Mutating an antibody against a gamma-glutamyl cyclotransferase

The target is gamma-L-glutamyl-butirosin B gamma-glutamyl cyclotransferase. Its site is mostly loops, with some helix and strand, and mixes hydrophobic and charged side chains.

Target sequence: MTAAELPFFVYGTLRPGEHNHARFLAGRTAGGGPARLPGAALHDGPGYPYAVRDPRGGEVVGELVHAAPGAYAGLLAVLDRLEDFHGPGHPRNLYERLVREVVRVRDGARVAAWVYVAAAGAVPGPRIPAGDWLSRGPVRGAPRTP

Starting antibody Fv: VH: QVQLQESGPGLVKPSETLSLTCTVSGFTLGPDELHWVRQAPGKGLEWLGVIDYDGKTVYNTPFTSRLTISVDTSKNQFSLKLSSVTAADTAVYYCARRYHRTTLHWGQGTLVTVSS VL: EIVLTQSPDFQSVTPKEKVTITCRASQSVYNALHWYQQKPDQSPKLLIKHTRILASGIPSRFSGSGSGTDFTLTINSLEAEDAATYYCQQYYNLPFTFGQGTKLEIK

Predicted complex (target, then binder):
Amino acid sequence: MTAAELPFFVYGTLRPGEHNHARFLAGRTAGGGPARLPGAALHDGPGYPYAVRDPRGGEVVGELVHAAPGAYAGLLAVLDRLEDFHGPGHPRNLYERLVREVVRVRDGARVAAWVYVAAAGAVPGPRIPAGDWLSRGPVRGAPRTP
Amino acid sequence: QVQLQESGPGLVKPSETLSLTCTVSGFTLGPDELHWVRQAPGKGLEWLGVIDYDGKTVYNTPFTSRLTISVDTSKNQFSLKLSSVTAADTAVYYCARRYHRTTLHWGQGTLVTVSS
Amino acid sequence: EIVLTQSPDFQSVTPKEKVTITCRASQSVYNALHWYQQKPDQSPKLLIKHTRILASGIPSRFSGSGSGTDFTLTINSLEAEDAATYYCQQYYNLPFTFGQGTKLEIK
């Protein structure tokens, strides 16, 4: 191990109980739990949300997910592809992958985690007031693609 | 590289069922969704429906009574059936693949002519 | 269903000129709009994703702008190979919908 492995903070379609959790995370993770990302607001998108910097005290509801032993590099690669992340500051990025401190709900601990946030070029949709993808309002139209 | 190939009969008689297959080849990571889009000669693009790898489907409203999209994951093969066809269903039919949050990758398309 | 209306339907243009194509949505699609180029007997080719992000391998003379309901594709210095039909597509809601197309021809 050449560098510390970080958990991932997931707040959208990868959360436990969401369609993509089982498909992308099952077999690759070992533990985690509810967490909050302070200093961010959650915004709607085309079937998936954007976390957007909100220094005025917004908060995003999510989960910490730890890679299973031996699975870290593979999980990182899978999530970067899923989020269409091409490296820091890349002009084709939809999301940026950053290290942020999140607050673990169980004990209030501050935990450094990877977070995928809206890239500078993204144009997020309306704010989701509760900061929680699972509590957003009524579905608009037919189900969107994952 | 991922490649998509549509196949099926080029000619279908009116009132019969149009049946197409899209075969997906190449390396993929995780689940895909497959869309069907058609284009009548000289006309624009019309989205027909989508199926994800779990078999969940969404159809465009005009086609809900006539369209069936299915998947055979063991063969990486997707199927489209459109019943009770008329000349208005003459078009180039495309399958298009989308890995989660990415853009559509299109097949070459196959022309289906509905004629006696 | 979200209707996309492109303008113009057809344009005959001189090489090296700037070309602007518009797409108007019947309701907001935020940034969930793509632009495609289609040449005769070919499948659509992605030019611009998410309103303004240039797709891989696409020349920098292409650009996209807009948000909400009004979107623009710009070709800053038209080249002969840009003769094609151009479509906008929204992916905000199902059904996905396309604009009716804009055909560009070279004088």
């Amino acid at each position: 191990m050449t560098a510390a492995e970080l958990p991932f903070f997931v707040y959208g379609t990868l959360r436990p109980g969401e369609h993509n959790h089982a498909r992308f995370l099952a077999g690759r993770t070992a533990g985690g739990g509810p967490a909050r990302l302070p200093g961010a607001a959650l915004h709607d998108g085309p079937g998936y949300p954007y976390a957007v910097r909100d220094p005025r005290g917004g908060e995003v509801v999510g989960e910490l997910v730890h890679a299973a032993p031996g699975a870290y590099a593979g999980l990182l690669a899978v999530l970067d592809r899923l989020e269409d992340f091409h490296g820091p500051g890349h002009p084709r990025n939809l999301y940026e992958r950053l290290v942020r401190e999140v607050v673990r709900v169980r004990d209030g601990a501050r935990v450094a985690a990877w977070v995928y946030v809206a890239a500078a070029g993204a144009v997020p949709g309306p704010r989701i007031p509760a900061g929680d993808w699972l509590s957003r309002g009524p579905v608009r139209g037919a189900p969107r693609t994952p | 590289q991922v490649q998509l190939q549509e196949s099926g009969p080029g000619l279908v008689k009116p009132s019969e069922t149009l049946s197409l297959t899209c075969t997906v080849s190449g390396f993929t990571l995780g689940p895909d969704e497959l869309h069907w889009v058609r284009q009548a000669p000289g006309k624009g693009l019309e989205w027909l429906g989508v199926i994800d790898y779990d078999g969940k489907t969404v159809y465009n409203t005009p086609f809900t009574s006539r369209l069936t999209i299915s998947v055979d994951t063991s063969k990486n093969q997707f199927s489209l059936k459109l019943s009770s066809v008329t000349a208005a269903d003459t078009a180039v039919y495309y399958c298009a693949r989308r890995y989660h949050r990415t853009t559509l990758h299109w097949g070459q398309g196959t022309l289906v002519t509905v004629s006696s | 269903e979200i209707v996309l209306t492109q303008s113009p339907d057809f344009q005959s243009v001189t090489p090296k000129e700037k070309v602007t194509i518009t797409c108007r949505a019947s309701q907001s699609v935020y940034n969930a709009l793509h632009w495609y180029q289609q040449k005769p007997d070919q499948s659509p080719k992605l030019l611009i994703k998410h309103t303004r992000i240039l797709a891989s391998g696409i020349p920098s003379r292409f650009s996209g702008s807009g948000s909400g309901t009004d979107f623009t594709l710009t070709i800053n210095s038209l080249e002969a190979e840009d003769a094609a039909t151009y479509y906008c597509q929204q992916y905000y809601n199902l059904p996905f919908t396309f604009g009716q197309g804009t055909k560009l021809e070279i004088k």

Binder residues are marked VH or VL and numbered sequentially along each chain. All complexes here are modelled, and all outcomes are predicted from them rather than measured. Each candidate is made from, and compared with, the best design so far, called the template.

Does VH Tyr53Phe retain less affinity than the template?

Prediction: Yes, it retains less. In CDR-H2, the tyrosine rests against target Arg23. The candidate cannot be placed reliably on the target, so contacts cannot explain the cost of removing the hydroxyl.

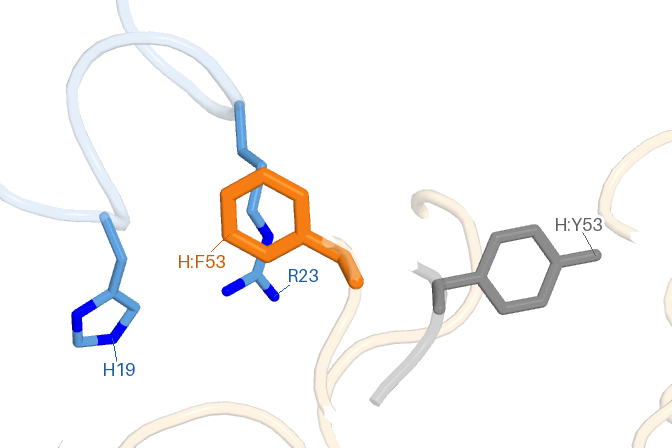
VH Tyr53Phe, with the old side chain gray, the new one orange, and target His19 and Arg23 blue. In every panel, a dashed line is a polar contact in that particular model; the text follows the consensus of the predictions, so the two can differ.

Is the VH Glu33Gln candidate a better binder than the template?

Prediction: No, they are on par. This CDR-H1 position exchanges contact with target Thr145 for contact with Pro146 and a hydrogen bond to the Arg144 backbone. VL Leu94 leaves Arg144, so gains and losses may cancel. The template stays.

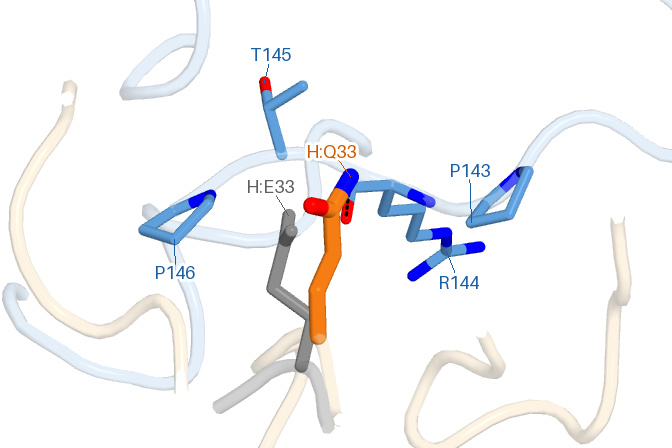
VH Glu33Gln near target Arg144, Thr145 and Pro146, with the old binder overlaid on the new pose.

How does VH Arg101Lys affect binding?

Prediction: Favourably; binding improves. The CDR-H3 arginine hydrogen-bonds to target Thr13, lies against Tyr48 and forms a salt bridge with Glu83. Lysine keeps the latter two interactions, packs against Glu83 and Tyr95, and hydrogen-bonds to Tyr95 instead of Thr13. Its compact charged tip may fit better among these groups. The mutation is kept.

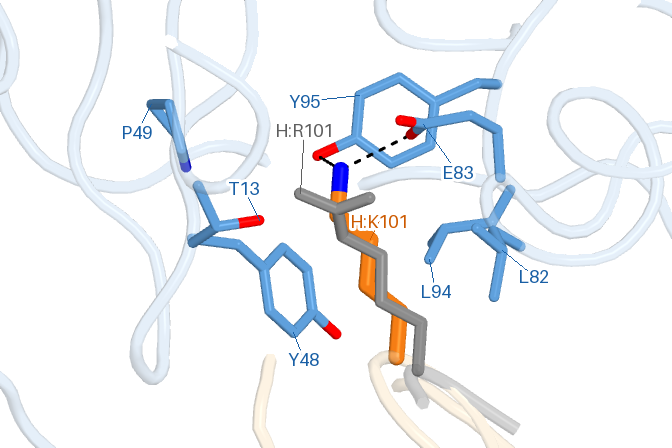
VH Arg101Lys among target Thr13, Tyr48, Glu83 and Tyr95.

What is the expected outcome of VH His100Phe?

Prediction: Probably improved binding. This CDR-H3 position gives up a hydrogen bond to target Asn20, stays against Leu82 and gains Phe24. A nonpolar aromatic ring plausibly suits that hydrophobic pair better than histidine does. This becomes the template.

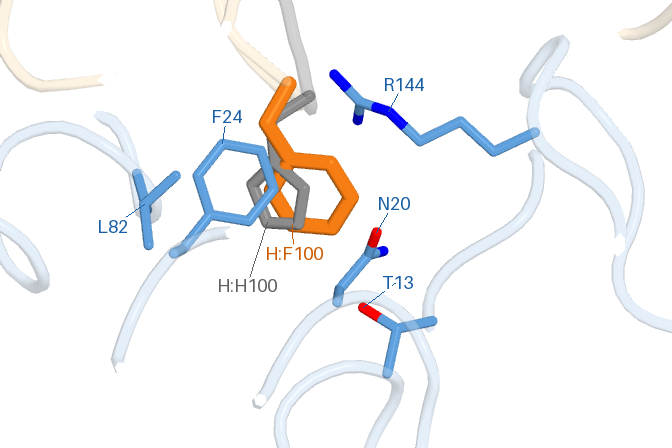
VH His100Phe beside target Asn20, Phe24 and Leu82.

If we combine VH Tyr99Phe and Lys101Arg with VL Tyr92Leu and Phe96Trp, do we lose affinity?

Prediction: Yes, affinity falls. VH Phe99 keeps the tyrosine's partners, while VH Arg101 regains target Thr13 but reverses an earlier improvement, making it a suspect. In CDR-L3, VL Leu92 loses a hydrogen bond to target Arg140, and VL Trp96 finds no stable partner. No single cause is isolated.

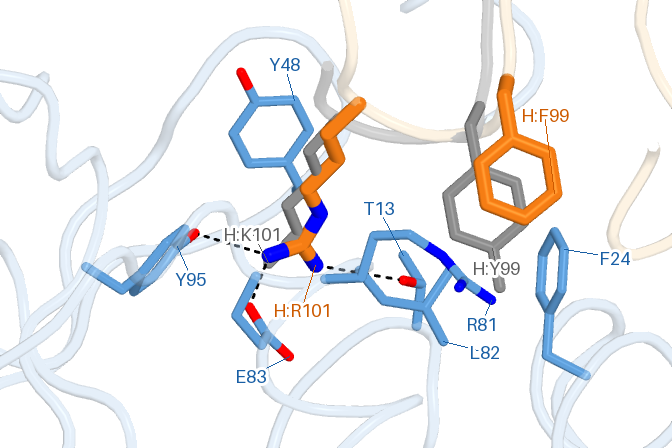
VH Lys101Arg and Tyr99Phe with target Thr13, Phe24, Leu82, Glu83 and Tyr95.

Is it worth making VH Val50Met, Arg98Lys and Phe100Leu with VL Ile53Tyr?

Prediction: Probably not; binding is expected to fall. The binder shifts, VH Met50 loses target Pro143, and VH Lys98 makes no lasting contact. VL Tyr53 hydrogen-bonds to the target Pro91 backbone but leaves Leu94 and Gly121. Both VH Leu100 and VH Tyr99 lose target Phe24, so poorer coverage of that ring may contribute.

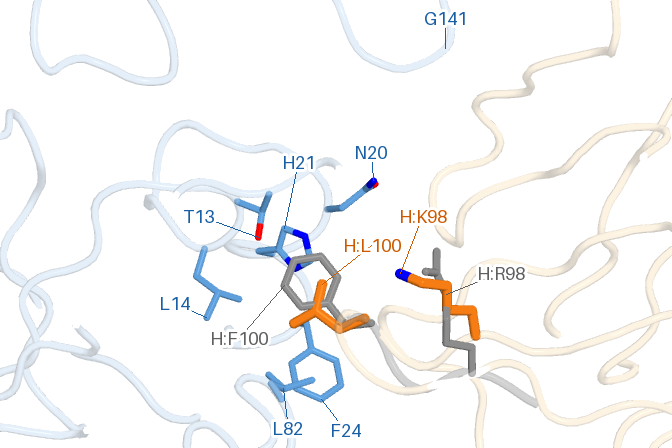
VH Phe100Leu and Arg98Lys with target Phe24, Leu82 and Gly141.

Does VL Tyr91His retain less affinity than the template?

Prediction: No, it holds more. The CDR-L3 tyrosine sits against target Pro46, whereas histidine only grazes Tyr48. Elsewhere, VH Lys101 reaches target Leu94 and VL Tyr30 hydrogen-bonds to target Asp44. Histidine's own contacts do not explain the gain, though its smaller ring may let neighbours settle. The mutation carries forward.

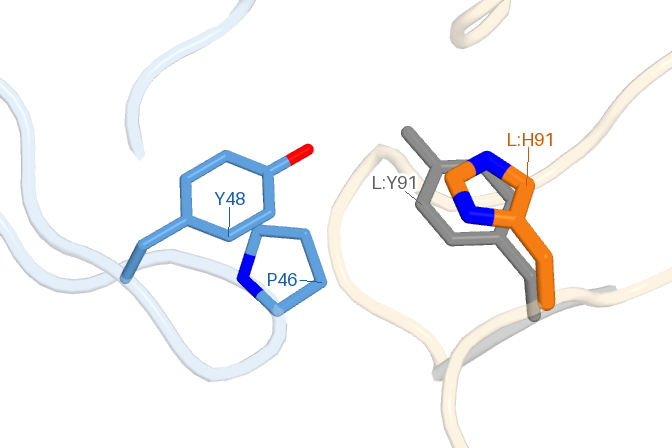
VL Tyr91His beside target Pro46 and Tyr48.

Does VH Phe100Tyr with VL Tyr30Pro, Ala55Tyr and Tyr92Phe make a better binder?

Prediction: No, a far poorer one. VH Tyr100 keeps target Phe24 and Leu82 and adds a hydrogen bond to Thr13. In CDR-L1, VL Pro30 touches only target Gly125, losing the Asp44 hydrogen bond and packing against Gly45 and Pro126. VL Phe92 loses a backbone hydrogen bond to target Arg144, and VL Tyr55 stays peripheral. Proline may also distort its loop, but the effects cannot be separated.

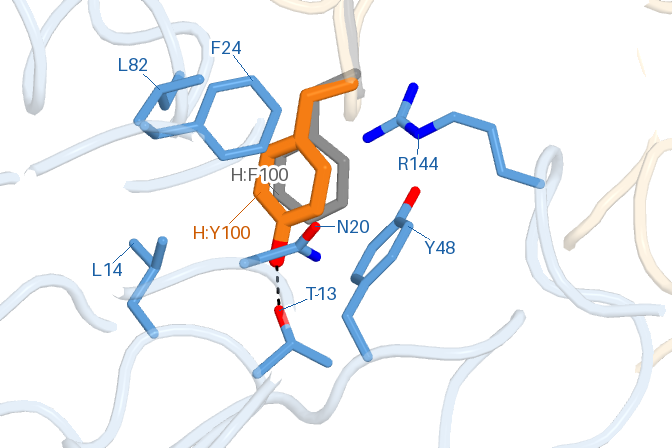
VH Phe100Tyr among target Thr13, Asn20, Phe24 and Leu82.

What is the effect of VH Val50Trp and Val58Tyr with VL Lys49Trp and Ser56Asp?

Prediction: Very unfavourable; binding suffers greatly. In the template, neither valine steadily touches the target, VL Ser56 meets target Arg92, and framework VL Lys49 forms a salt bridge with target Asp84. The candidate yields no trustworthy complex, so lost charge pairing and added bulk are only possible causes.

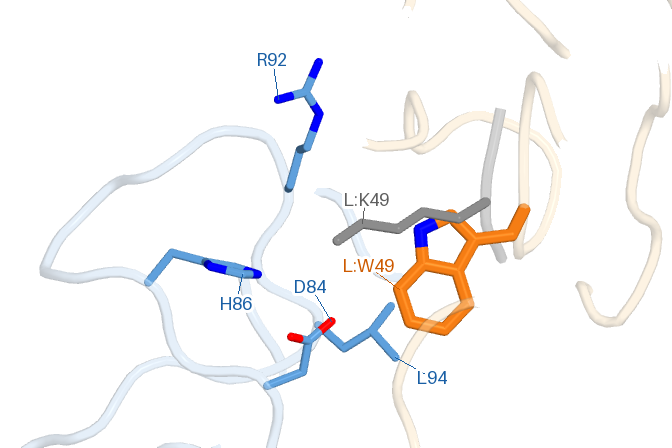
VL Lys49Trp near target Asp84 and Arg92.

What should we expect from VH Tyr99Phe with VL Asn31Asp, Tyr92Trp and Leu94Tyr?

Prediction: Probably improved binding. Where VL Tyr92 packs against target Pro46 alone, tryptophan spans Asp44, Gly45, Pro46, Gly125, Pro126 and Arg140. VL Tyr94 extends from target Pro143 to Ala142 and hydrogen-bonds to the Gly141 backbone. VL Asp31 moves its hydrogen bond from target Tyr50 to the Val123 backbone, and VH Phe99 keeps target Phe24 and Leu82 but leaves Arg81.

The binder also shifts, pairing VH Asp32 with target Arg23. Broad rings may suit these glycine- and proline-rich loops, although no mutation earns the credit alone. All four enter the template.

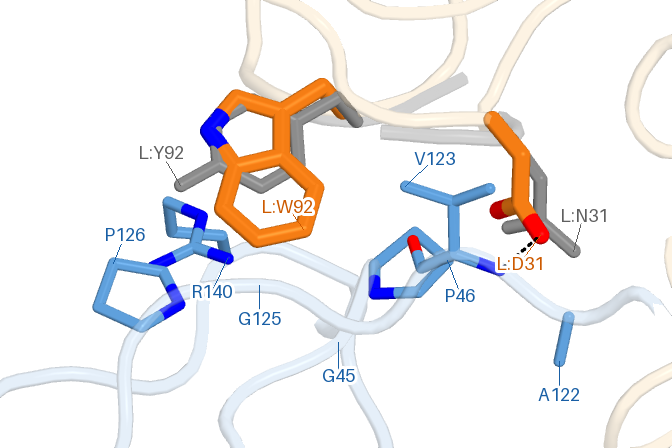
VL Tyr92Trp and Asn31Asp near target Pro46, Val123, Pro126 and Arg140, with the old binder overlaid on the new pose.

If we make VH Asp52Gly and Lys101Gly with VL Arg52Leu and Ala55Gly, do we lose affinity?

Prediction: Yes, it falls sharply. In the template, VH Lys101 engages target Glu83 and Tyr95, VH Asp52 touches target Pro143, and VL Arg52 hydrogen-bonds to the target Gly121 backbone. No dependable binding arrangement emerges for the candidate. Losing those side chains probably matters, and three glycines may loosen the loops.

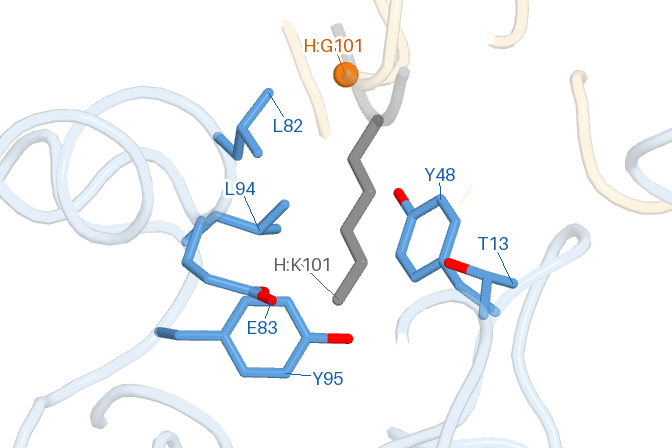
VH Lys101Gly near target Tyr48, Glu83 and Tyr95, with the candidate overlaid on the template's pose.

Is VH Thr102Arg worth making?

Prediction: Not for binding; little change is expected. The CDR-H3 threonine has no stable partner. Arginine forms a salt bridge with target Asp84 and a hydrogen bond to the Arg81 backbone, but Arg81's nearby positive charge may offset both. The template stays.

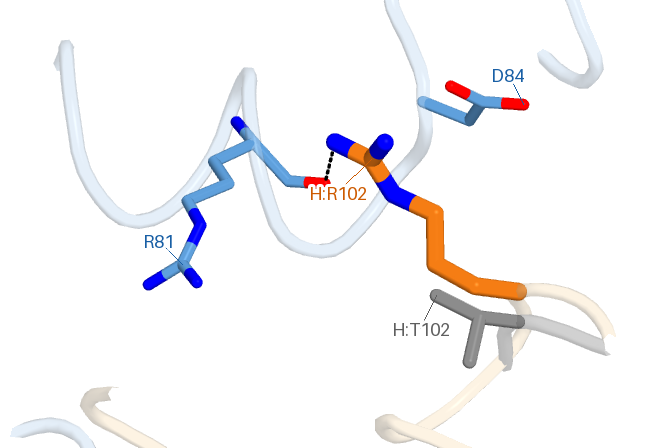
VH Thr102Arg with target Arg81 and Asp84.

Does a candidate with VH Asp32Asn, Glu33Asp and Tyr53Leu plus VL Tyr94Leu retain less affinity?

Prediction: No, it retains about the same. The VH mutations remove the salt bridge to target Arg23 and reduce packing against Pro143 and His19. VL Leu94 keeps only target Ala142. These lost contacts seem dispensable here, but the candidate is not adopted.

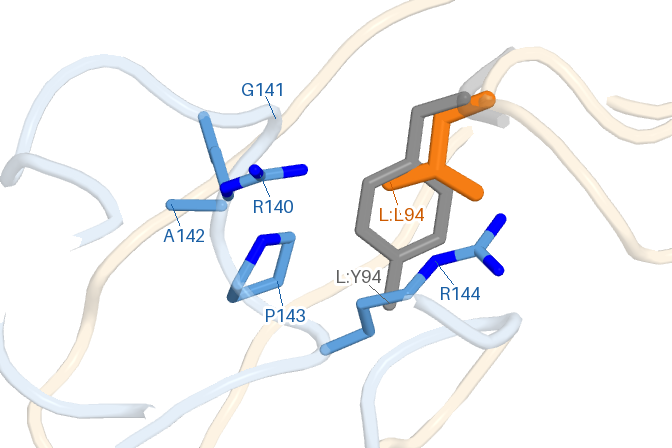
VL Tyr94Leu beside target Gly141, Ala142 and Pro143.

Is the VL Asn93Thr candidate a better binder?

Prediction: No, it is on par with the template. This CDR-L3 position swaps a hydrogen bond to target Arg140 for one to the Gly141 backbone, possibly an even trade. The salt bridge from VH Asp32 to target Arg23 again disappears without evident cost. The template stays.

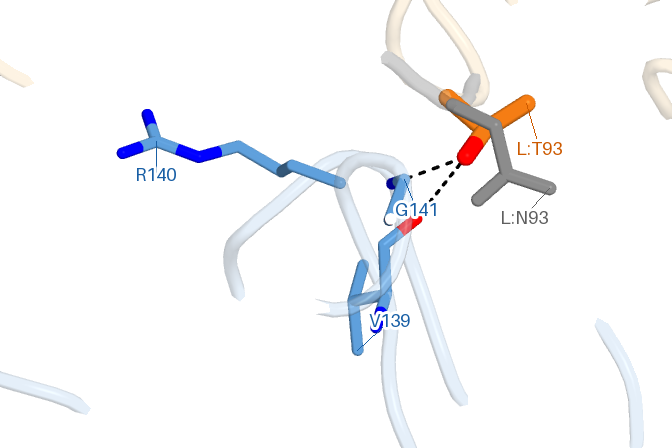
VL Asn93Thr beside target Arg140 and Gly141.

The best design carries VH Tyr99Phe, His100Phe and Arg101Lys with VL Asn31Asp, Tyr91His, Tyr92Trp and Leu94Tyr. It is predicted to bind far better than the start, through a confidently modelled interface.

Final sequences: VH: QVQLQESGPGLVKPSETLSLTCTVSGFTLGPDELHWVRQAPGKGLEWLGVIDYDGKTVYNTPFTSRLTISVDTSKNQFSLKLSSVTAADTAVYYCARRFFKTTLHWGQGTLVTVSS VL: EIVLTQSPDFQSVTPKEKVTITCRASQSVYDALHWYQQKPDQSPKLLIKHTRILASGIPSRFSGSGSGTDFTLTINSLEAEDAATYYCQQHWNYPFTFGQGTKLEIK

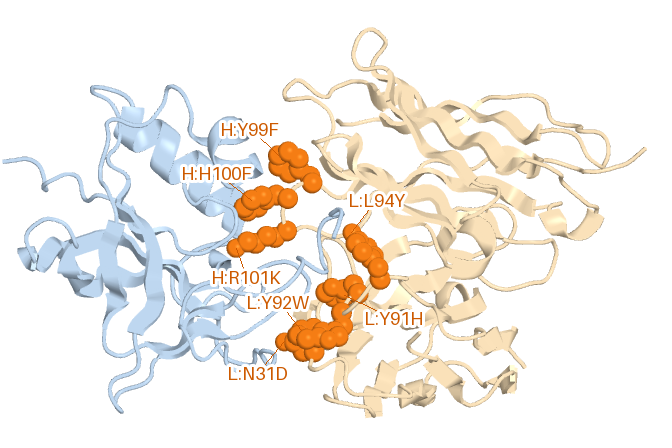
The final complex, with the target pale blue, the binder pale orange and mutated side chains as orange spheres.

For this target, the predictions most clearly favour phenylalanine at VH 100 against target Phe24 and Leu82, lysine at VH 101 among target Tyr48, Glu83 and Tyr95, and histidine over tyrosine at VL 91. Evidence from combined mutations also supports tryptophan at VL 92 and tyrosine at VL 30 across the target's loops, with VL Lys49 facing target Asp84.

The predictions disfavour VH Tyr53Phe and combinations that strip away these anchors, introduce glycine or proline at contacting positions, or add bulk at VH 50. An extra hydrogen bond or salt bridge does not by itself improve predicted binding, as arginine at VH 102 illustrates beside a like charge.